Client: The target is holo-[acyl-carrier-protein] synthase, with this sequence: MAIIGLGTDIVEIARIEGVVERSGERLAKRILSELEWEQYQQHEKPVRFLAKRFAVKEAAAKALGTGIRNGLAFNQFEVVNDALGKPILRLYGAAAALAQQLGATSLHVTLADERRYACATVILER

My starting minibinder is: DEEEELKKELEEVSEKYYYYKEKGLKKALKKVAKVVIKLYRKFIGFRDKRGFFFFLVEVESELEKLEKQ

Consultant: All structures and binding outcomes here are computed predictions, untested by experiment.

Client: Would you expect changing the binder's Arg50 to Glu and Glu60 to Tyr to help it engage the target?

Consultant: No, it should greatly hinder engagement. In the parent, Arg50 forms a salt bridge with target Asp9, and Glu60 pairs with target Arg26 and Arg30. The candidate has no reliable docked position, plausibly because it reverses one matching charge and removes the other.

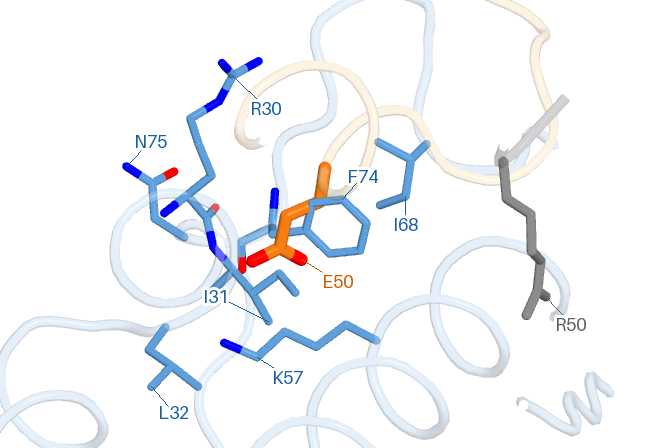
Arg50 to Glu, overlaid on the parent's pose, with the old side chain gray, the new one orange, and target residues including Lys57 and Phe74 blue. These views use one predicted model apiece and draw its polar contacts as dashes; only those that persist from model to model count as bonds in the text.

Client: What's the likely effect of Phe54 to Val, Glu58 to Ala, Ser61 to Phe and Glu64 to Asp in the binder?

Consultant: Likely a large loss in binding. The parent's Phe54 nestles among target Ile16, Val19 and Leu27, while its Glu58 and Glu64 pair with target Arg22 and Arg26. Shorter side chains may forfeit these contacts, though the candidate's placement is uncertain.

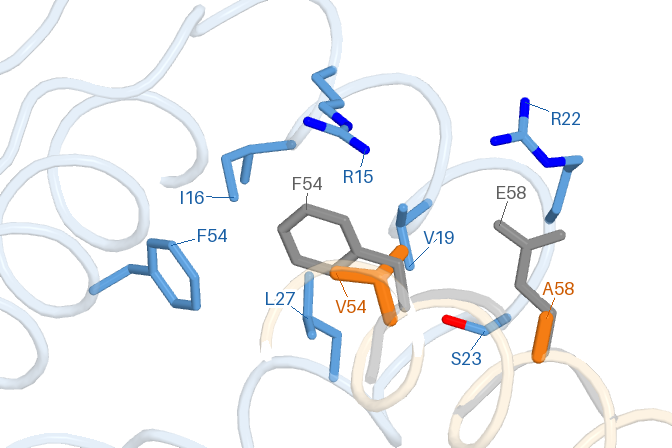
Binder Phe54 to Val and Glu58 to Ala, superimposed on the parent's pose, with target Val19, Arg22 and Leu27.

Client: Does the candidate with binder Arg50 to Leu and Phe54 to Leu weaken or strengthen the association?

Consultant: It is predicted to weaken it. No dependable binding mode emerges. Leucine cannot reproduce Arg50's salt bridge or its hydrogen bond to the target's Ile10 backbone, and it offers less packing surface than phenylalanine. Either change could be responsible.

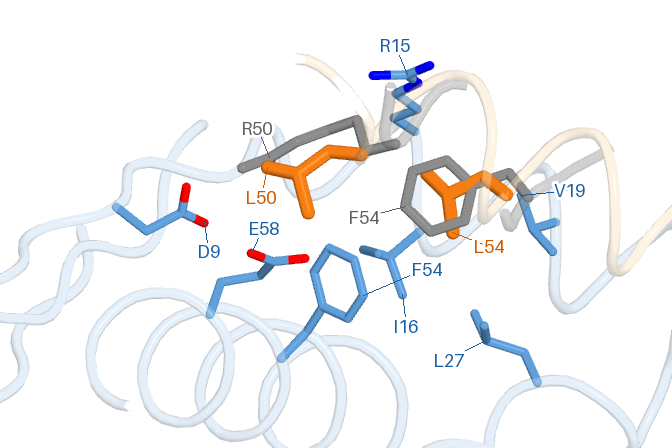
Binder Arg50 to Leu and Phe54 to Leu, with target Asp9, Arg15 and Leu27.

Client: Does combining Phe46 to Ile, Arg47 to Ala, Asp48 to Tyr and Leu56 to Phe reduce binding?

Consultant: No, predicted binding increases greatly, and this becomes the parent. In the binder's loop, Asp48 has no lasting partner, whereas Tyr48 hydrogen-bonds to target Glu58 and rests against Ile68. Binder Phe56 leans on target Arg30, which leucine only grazes.

The binder also gains backbone hydrogen bonds from Ile46 to target Arg69 and from Ile44 to target Asn70, plus a salt bridge from Arg50 to target Glu58. Its Ala47 makes little contact. Replacing an acid with a hydrogen-bond donor near the target's glutamate plausibly helps, but the changes share the credit.

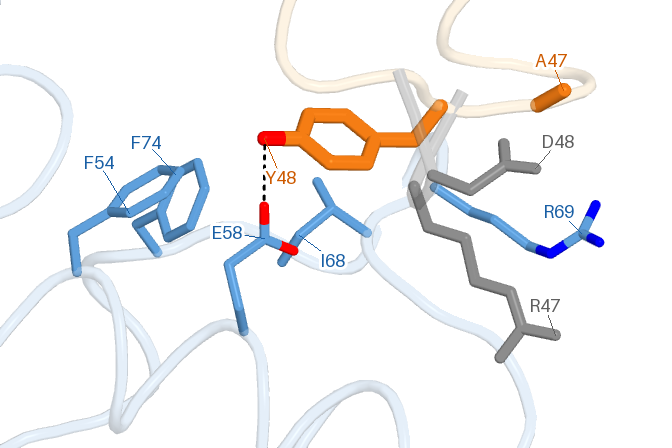
Asp48 to Tyr and Arg47 to Ala, with the old binder overlaid on the new pose beside target Glu58, Ile68 and Arg69.

Client: Would you expect Tyr48 to Phe, Arg50 to Met, Glu60 to Asp and Glu64 to Met to help this parent?

Consultant: No, they should hinder engagement severely. The candidate cannot be placed with confidence. It lacks the hydroxyl and positive charge that meet target Glu58, and the acids facing target Arg26 are shortened or removed.

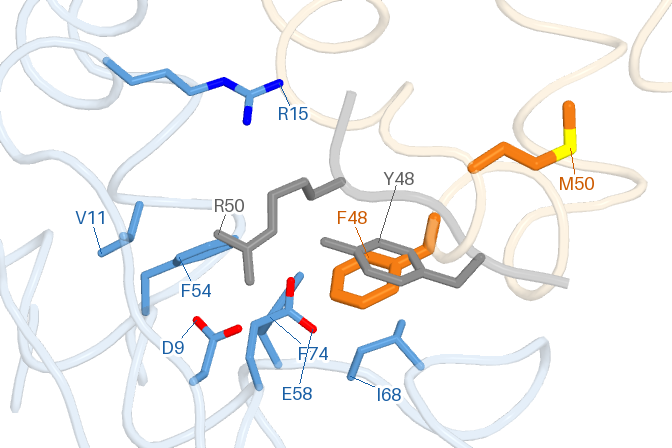
Arg50 to Met and Tyr48 to Phe, overlaid on the parent's pose, with target Asp9, Glu58 and Ile68.

Client: What's the likely effect of Tyr48 to Leu with Phe56 to Leu?

Consultant: Likely a large loss in binding. Leu48 makes a backbone hydrogen bond with target Ile68 but cannot bond to target Glu58, and Leu56 hardly reaches target Arg30. Binder Arg50 loses its bridge to that glutamate too. A new backbone bond from binder Gly45 to target Arg69 apparently cannot compensate, as those at Ile44 and Ile46 disappear.

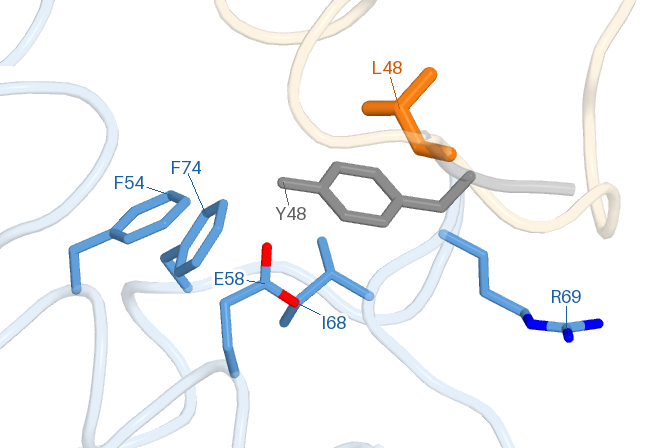
Tyr48 to Leu, with target Glu58, Ile68 and Arg69.

Client: Does Phe53 to Leu with Phe56 to Ile weaken or strengthen the association?

Consultant: It weakens the modelled association. Binder Phe53 sits among the target's Leu27, Arg30, Ile31, Phe54 and Phe74, of which leucine reaches only Leu27 and Phe74. Ile56 merely brushes target Arg30, and binder Ile44 loses its backbone bond. The broad rings seem to cover this surface better.

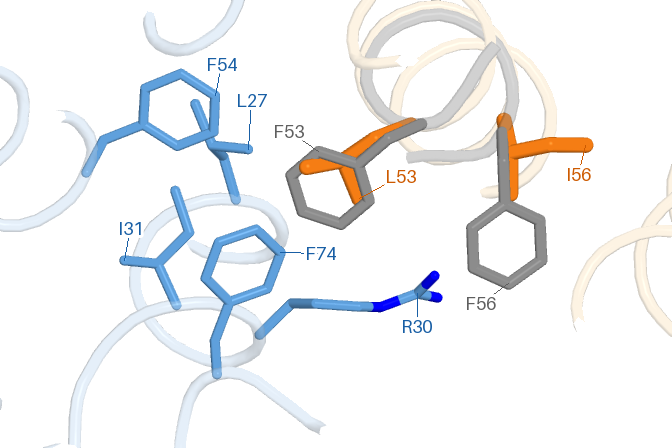
Phe53 to Leu and Phe56 to Ile, with target Leu27, Arg30 and Phe74.

Client: Does changing binder Tyr48 to Glu and Phe54 to Tyr reduce binding?

Consultant: Yes, predicted binding falls sharply. With no trustworthy arrangement to inspect, I can only infer why: Glu48 would face the like charge of target Glu58, and Tyr54 would bring a hydroxyl into a largely nonpolar patch.

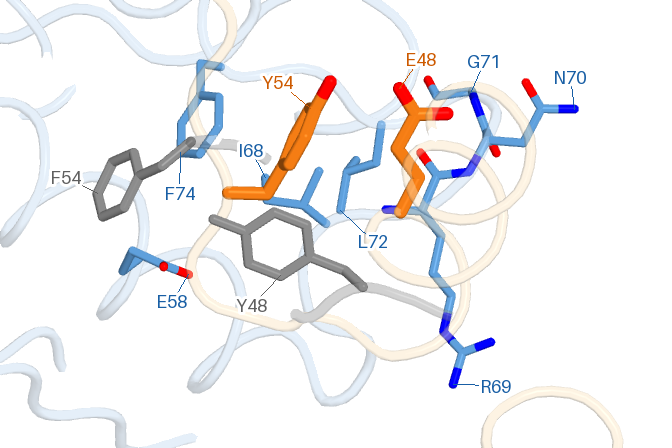
Binder Phe54 to Tyr and Tyr48 to Glu, superimposed on the parent's pose, with target Glu58, Ile68 and Phe74.

Client: Would you expect Glu60 to Arg and Ser61 to Asn to help?

Consultant: No, they should strongly hinder engagement. The parent's Glu60 pairs with target Arg26 and Arg30, so arginine probably turns attraction into repulsion. Asn61 also needs more room than serine beside target Ser23. How the candidate would sit is unresolved.

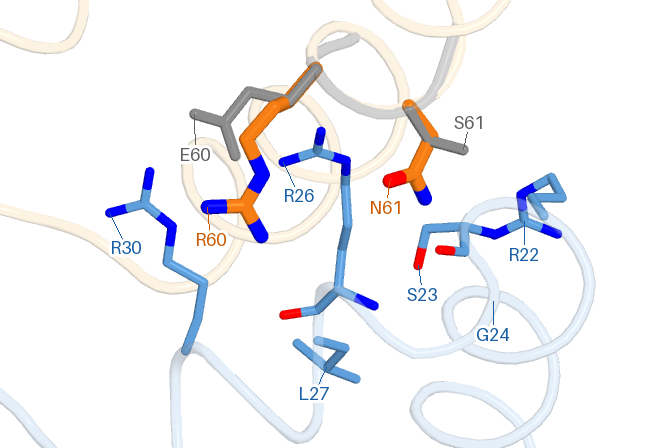
Glu60 to Arg and Ser61 to Asn, overlaid on the parent's pose, with target Ser23, Arg26 and Arg30.

Client: What's the likely effect of Tyr48 to Gly and Phe53 to Glu?

Consultant: Likely a major loss in binding, with no convincing complex. Glycine has no side chain to reach target Glu58, and Glu53 would put a charge into the hydrophobic pocket the parent's ring occupies, which is usually costly.

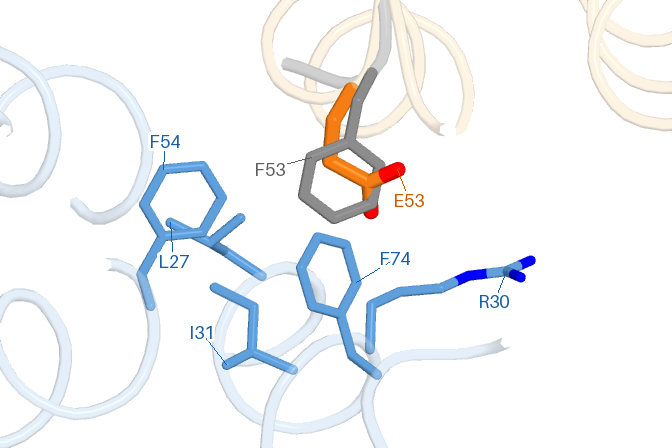
Phe53 to Glu, placed on the parent's pose, with target Leu27, Ile31 and Phe74.

Client: Do Tyr18 to Lys, Gly45 to Lys, Tyr48 to Ser and Phe56 to Ser weaken or strengthen the association?

Consultant: They are expected to weaken it greatly. The docking is uncertain, but serines would hardly replace the rings lying against target Ile68 and Arg30. The parent's Tyr18 has no stable target contact and its Gly45 only skims target Asn70, so contacts say little about the lysines.

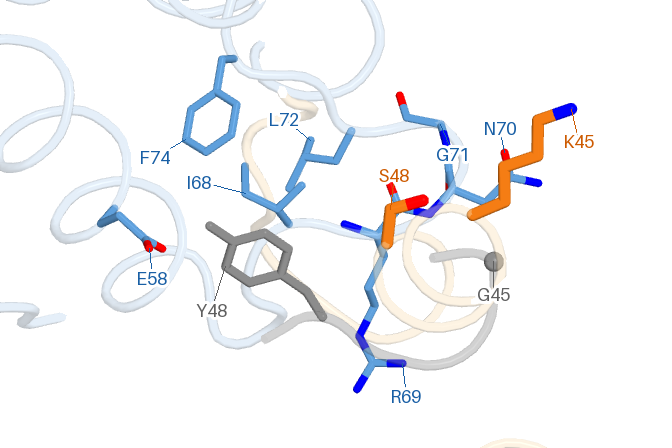
Tyr48 to Ser and Gly45 to Lys, overlaid on the parent's pose, with target Glu58, Ile68 and Asn70.

Client: Do binder Ile44 to Lys, Ile46 to Tyr, Tyr48 to Asn and Phe54 to Leu reduce binding?

Consultant: Yes, computed binding drops steeply. Binder positions 44 and 46 lose their backbone bonds to target Asn70 and Arg69. Asn48 still touches target Ile68, but neither it nor binder Arg50 bonds to target Glu58, and Leu54 falls short of target Val19. A new hydrogen bond from binder Lys65 to the target's Arg22 backbone seems insufficient.

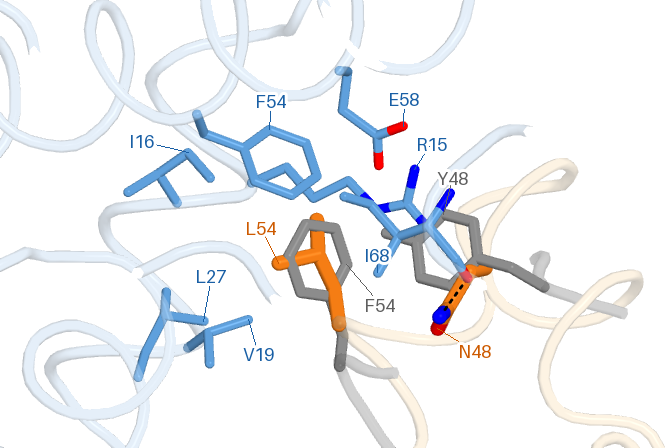
Binder Phe54 to Leu and Tyr48 to Asn, with target Val19, Glu58 and Ile68.

Client: Would you expect Tyr48 to His and Ser61 to Ala to help?

Consultant: Yes, they should help, and this candidate becomes the parent. His48 keeps tyrosine's packing and its hydrogen bond to target Glu58, and adds a bond to the target's Ile68 backbone. Histidine's ring nitrogens may suit these polar partners. Ala61 rests against target Ser23 as serine does, while binder Ile46 loses its backbone bond. The contacts point toward His48, but neither change is tested alone.

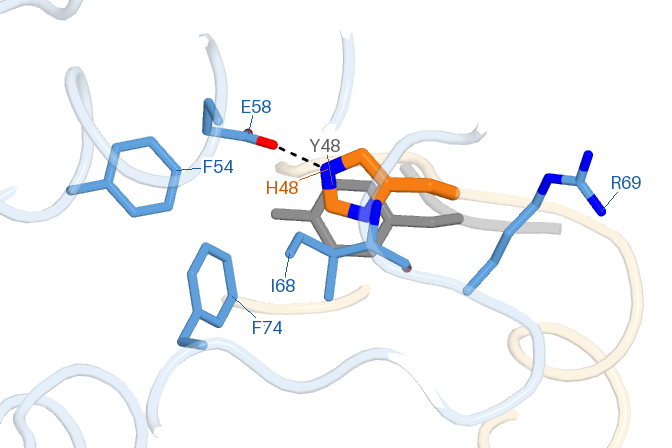
Tyr48 to His, with target Glu58, Ile68 and Arg69.

Client: What's the likely effect of Gly51 to Glu and Phe53 to Trp?

Consultant: Likely a large loss in binding, which the contacts don't readily explain. Trp53 keeps phenylalanine's partners, and Glu51 gains a salt bridge with target Arg15, although binder Arg50 stops lying against that residue. Tryptophan may simply be too bulky.

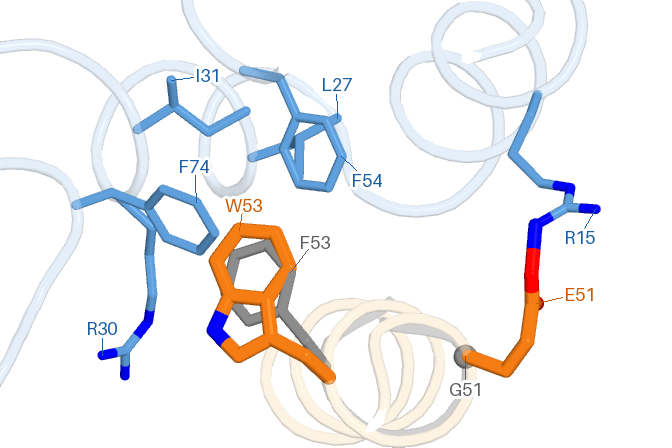
Phe53 to Trp and Gly51 to Glu, with target Arg15, Leu27 and Phe74.

Client: Do Ala33 to Ser, Ile44 to Ser, Gly45 to Lys and His48 to Ser weaken or strengthen the association?

Consultant: They greatly weaken the predicted association. Ser48 keeps the bond to the target's Ile68 backbone but seems too short for target Glu58, which also loses its bridge to binder Arg50. Ser44 gives up the backbone bond to target Asn70. Binder positions 33 and 45 make little or no contact either way.

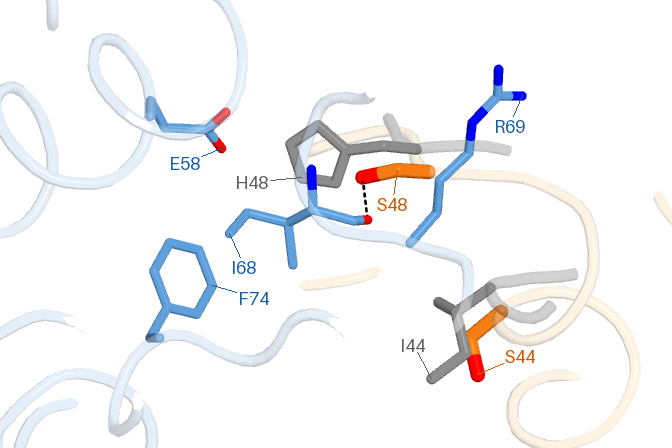
His48 to Ser and Ile44 to Ser, with target Glu58, Ile68 and Arg69.

Client: Do Gly45 to Gln, Phe53 to Leu, Val57 to Asn and Ala61 to Ser reduce binding?

Consultant: Yes, expected binding is far lower, and the candidate finds no clear position. Leu53 would probably underfill its pocket, while Asn57 puts a polar amide where valine lies against target Arg26 and Leu27.

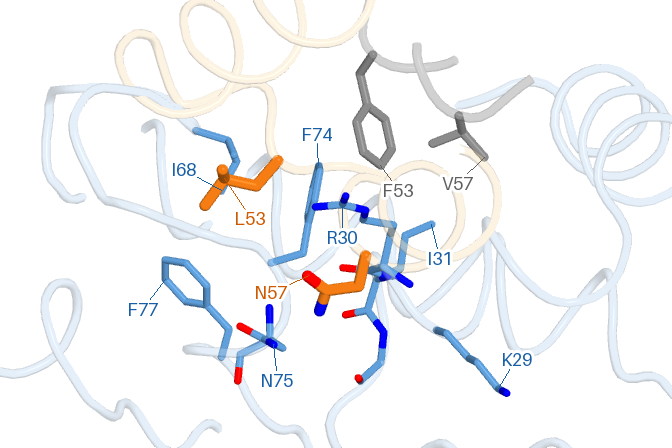
Phe53 to Leu and Val57 to Asn, superimposed on the parent's pose, with target Arg30, Ile31 and Phe74.

Client: Would you expect binder His48 to Phe, Gly51 to Gln, Glu58 to Gln and Glu64 to Met to help?

Consultant: No, they should hinder engagement badly. The geometry is in doubt, but phenylalanine cannot make histidine's side-chain hydrogen bonds, and neutral residues cannot keep the parent's salt bridges to target Arg22 and Arg26.

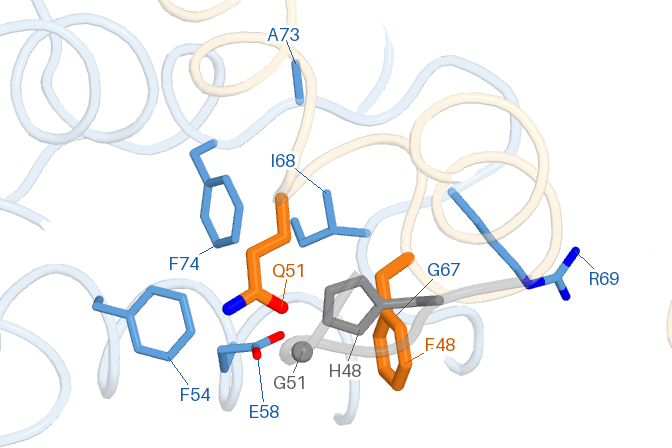
His48 to Phe and Gly51 to Gln, overlaid on the parent's pose, with target Glu58, Ile68 and Phe74.

Client: What's the likely effect of binder Gly45 to Ser and Glu58 to Arg?

Consultant: Likely a large loss in binding, with no well-defined complex. The parent's Glu58 pairs with target Arg22, which would probably repel arginine. Its Gly45 scarcely meets the target, though serine could alter the backbone there.

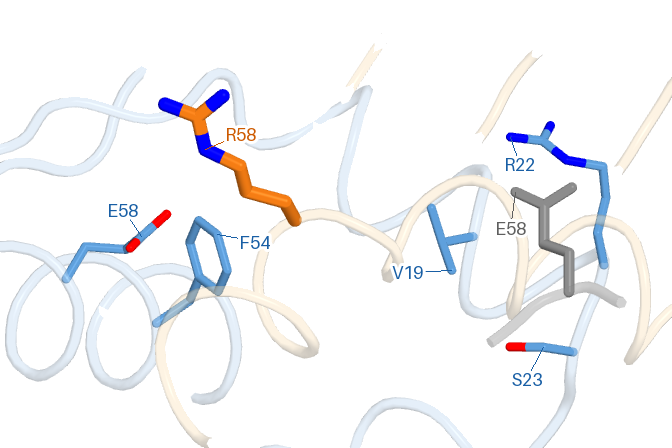
Binder Glu58 to Arg, placed on the parent's pose, with target Val19, Arg22 and Ser23.

Client: Which design comes out best overall?

Consultant: The one carrying Phe46 to Ile, Arg47 to Ala, Asp48 to His, Leu56 to Phe and Ser61 to Ala. It is predicted to bind far better than the start, with a confidently modelled interface: DEEEELKKELEEVSEKYYYYKEKGLKKALKKVAKVVIKLYRKFIGIAHKRGFFFFFVEVEAELEKLEKQ

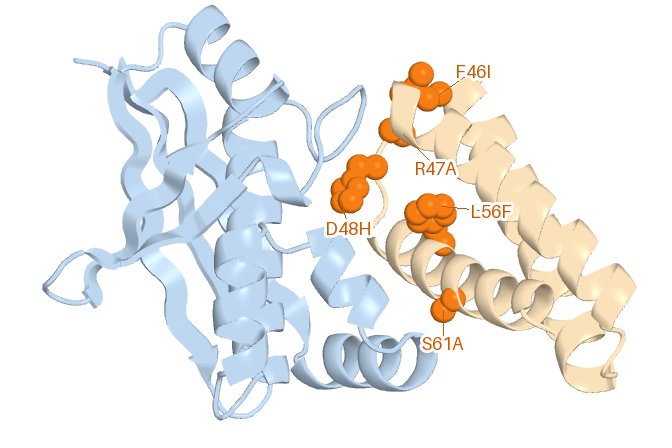
The whole final complex, with the target pale blue, the binder pale orange and side chains that differ from the start as orange spheres.

Client: So what does this target want from a binder?

Consultant: The predictions favor a hydrophobic face on the binder's third helix. Its Phe53, Phe54 and Val57 surround target Leu27, Phe56 covers target Arg30, and a small residue at 61 meets target Ser23. Alongside, the binder's Glu58, Glu60 and Glu64 complement the target's Arg22, Arg26 and Arg30.

They also favor binder Arg50, bridging target Asp9 and Glu58, and a hydrogen-bonding ring at loop position 48, histidine or tyrosine, that reaches the same glutamate. Binder Ile44 adds a backbone bond to target Asn70.

They disfavor removing or reversing those charges, resizing the binder's phenylalanines or making them polar, and putting small, acidic or purely nonpolar residues at 48. Because the changes come in groups, each single-position preference remains an inference.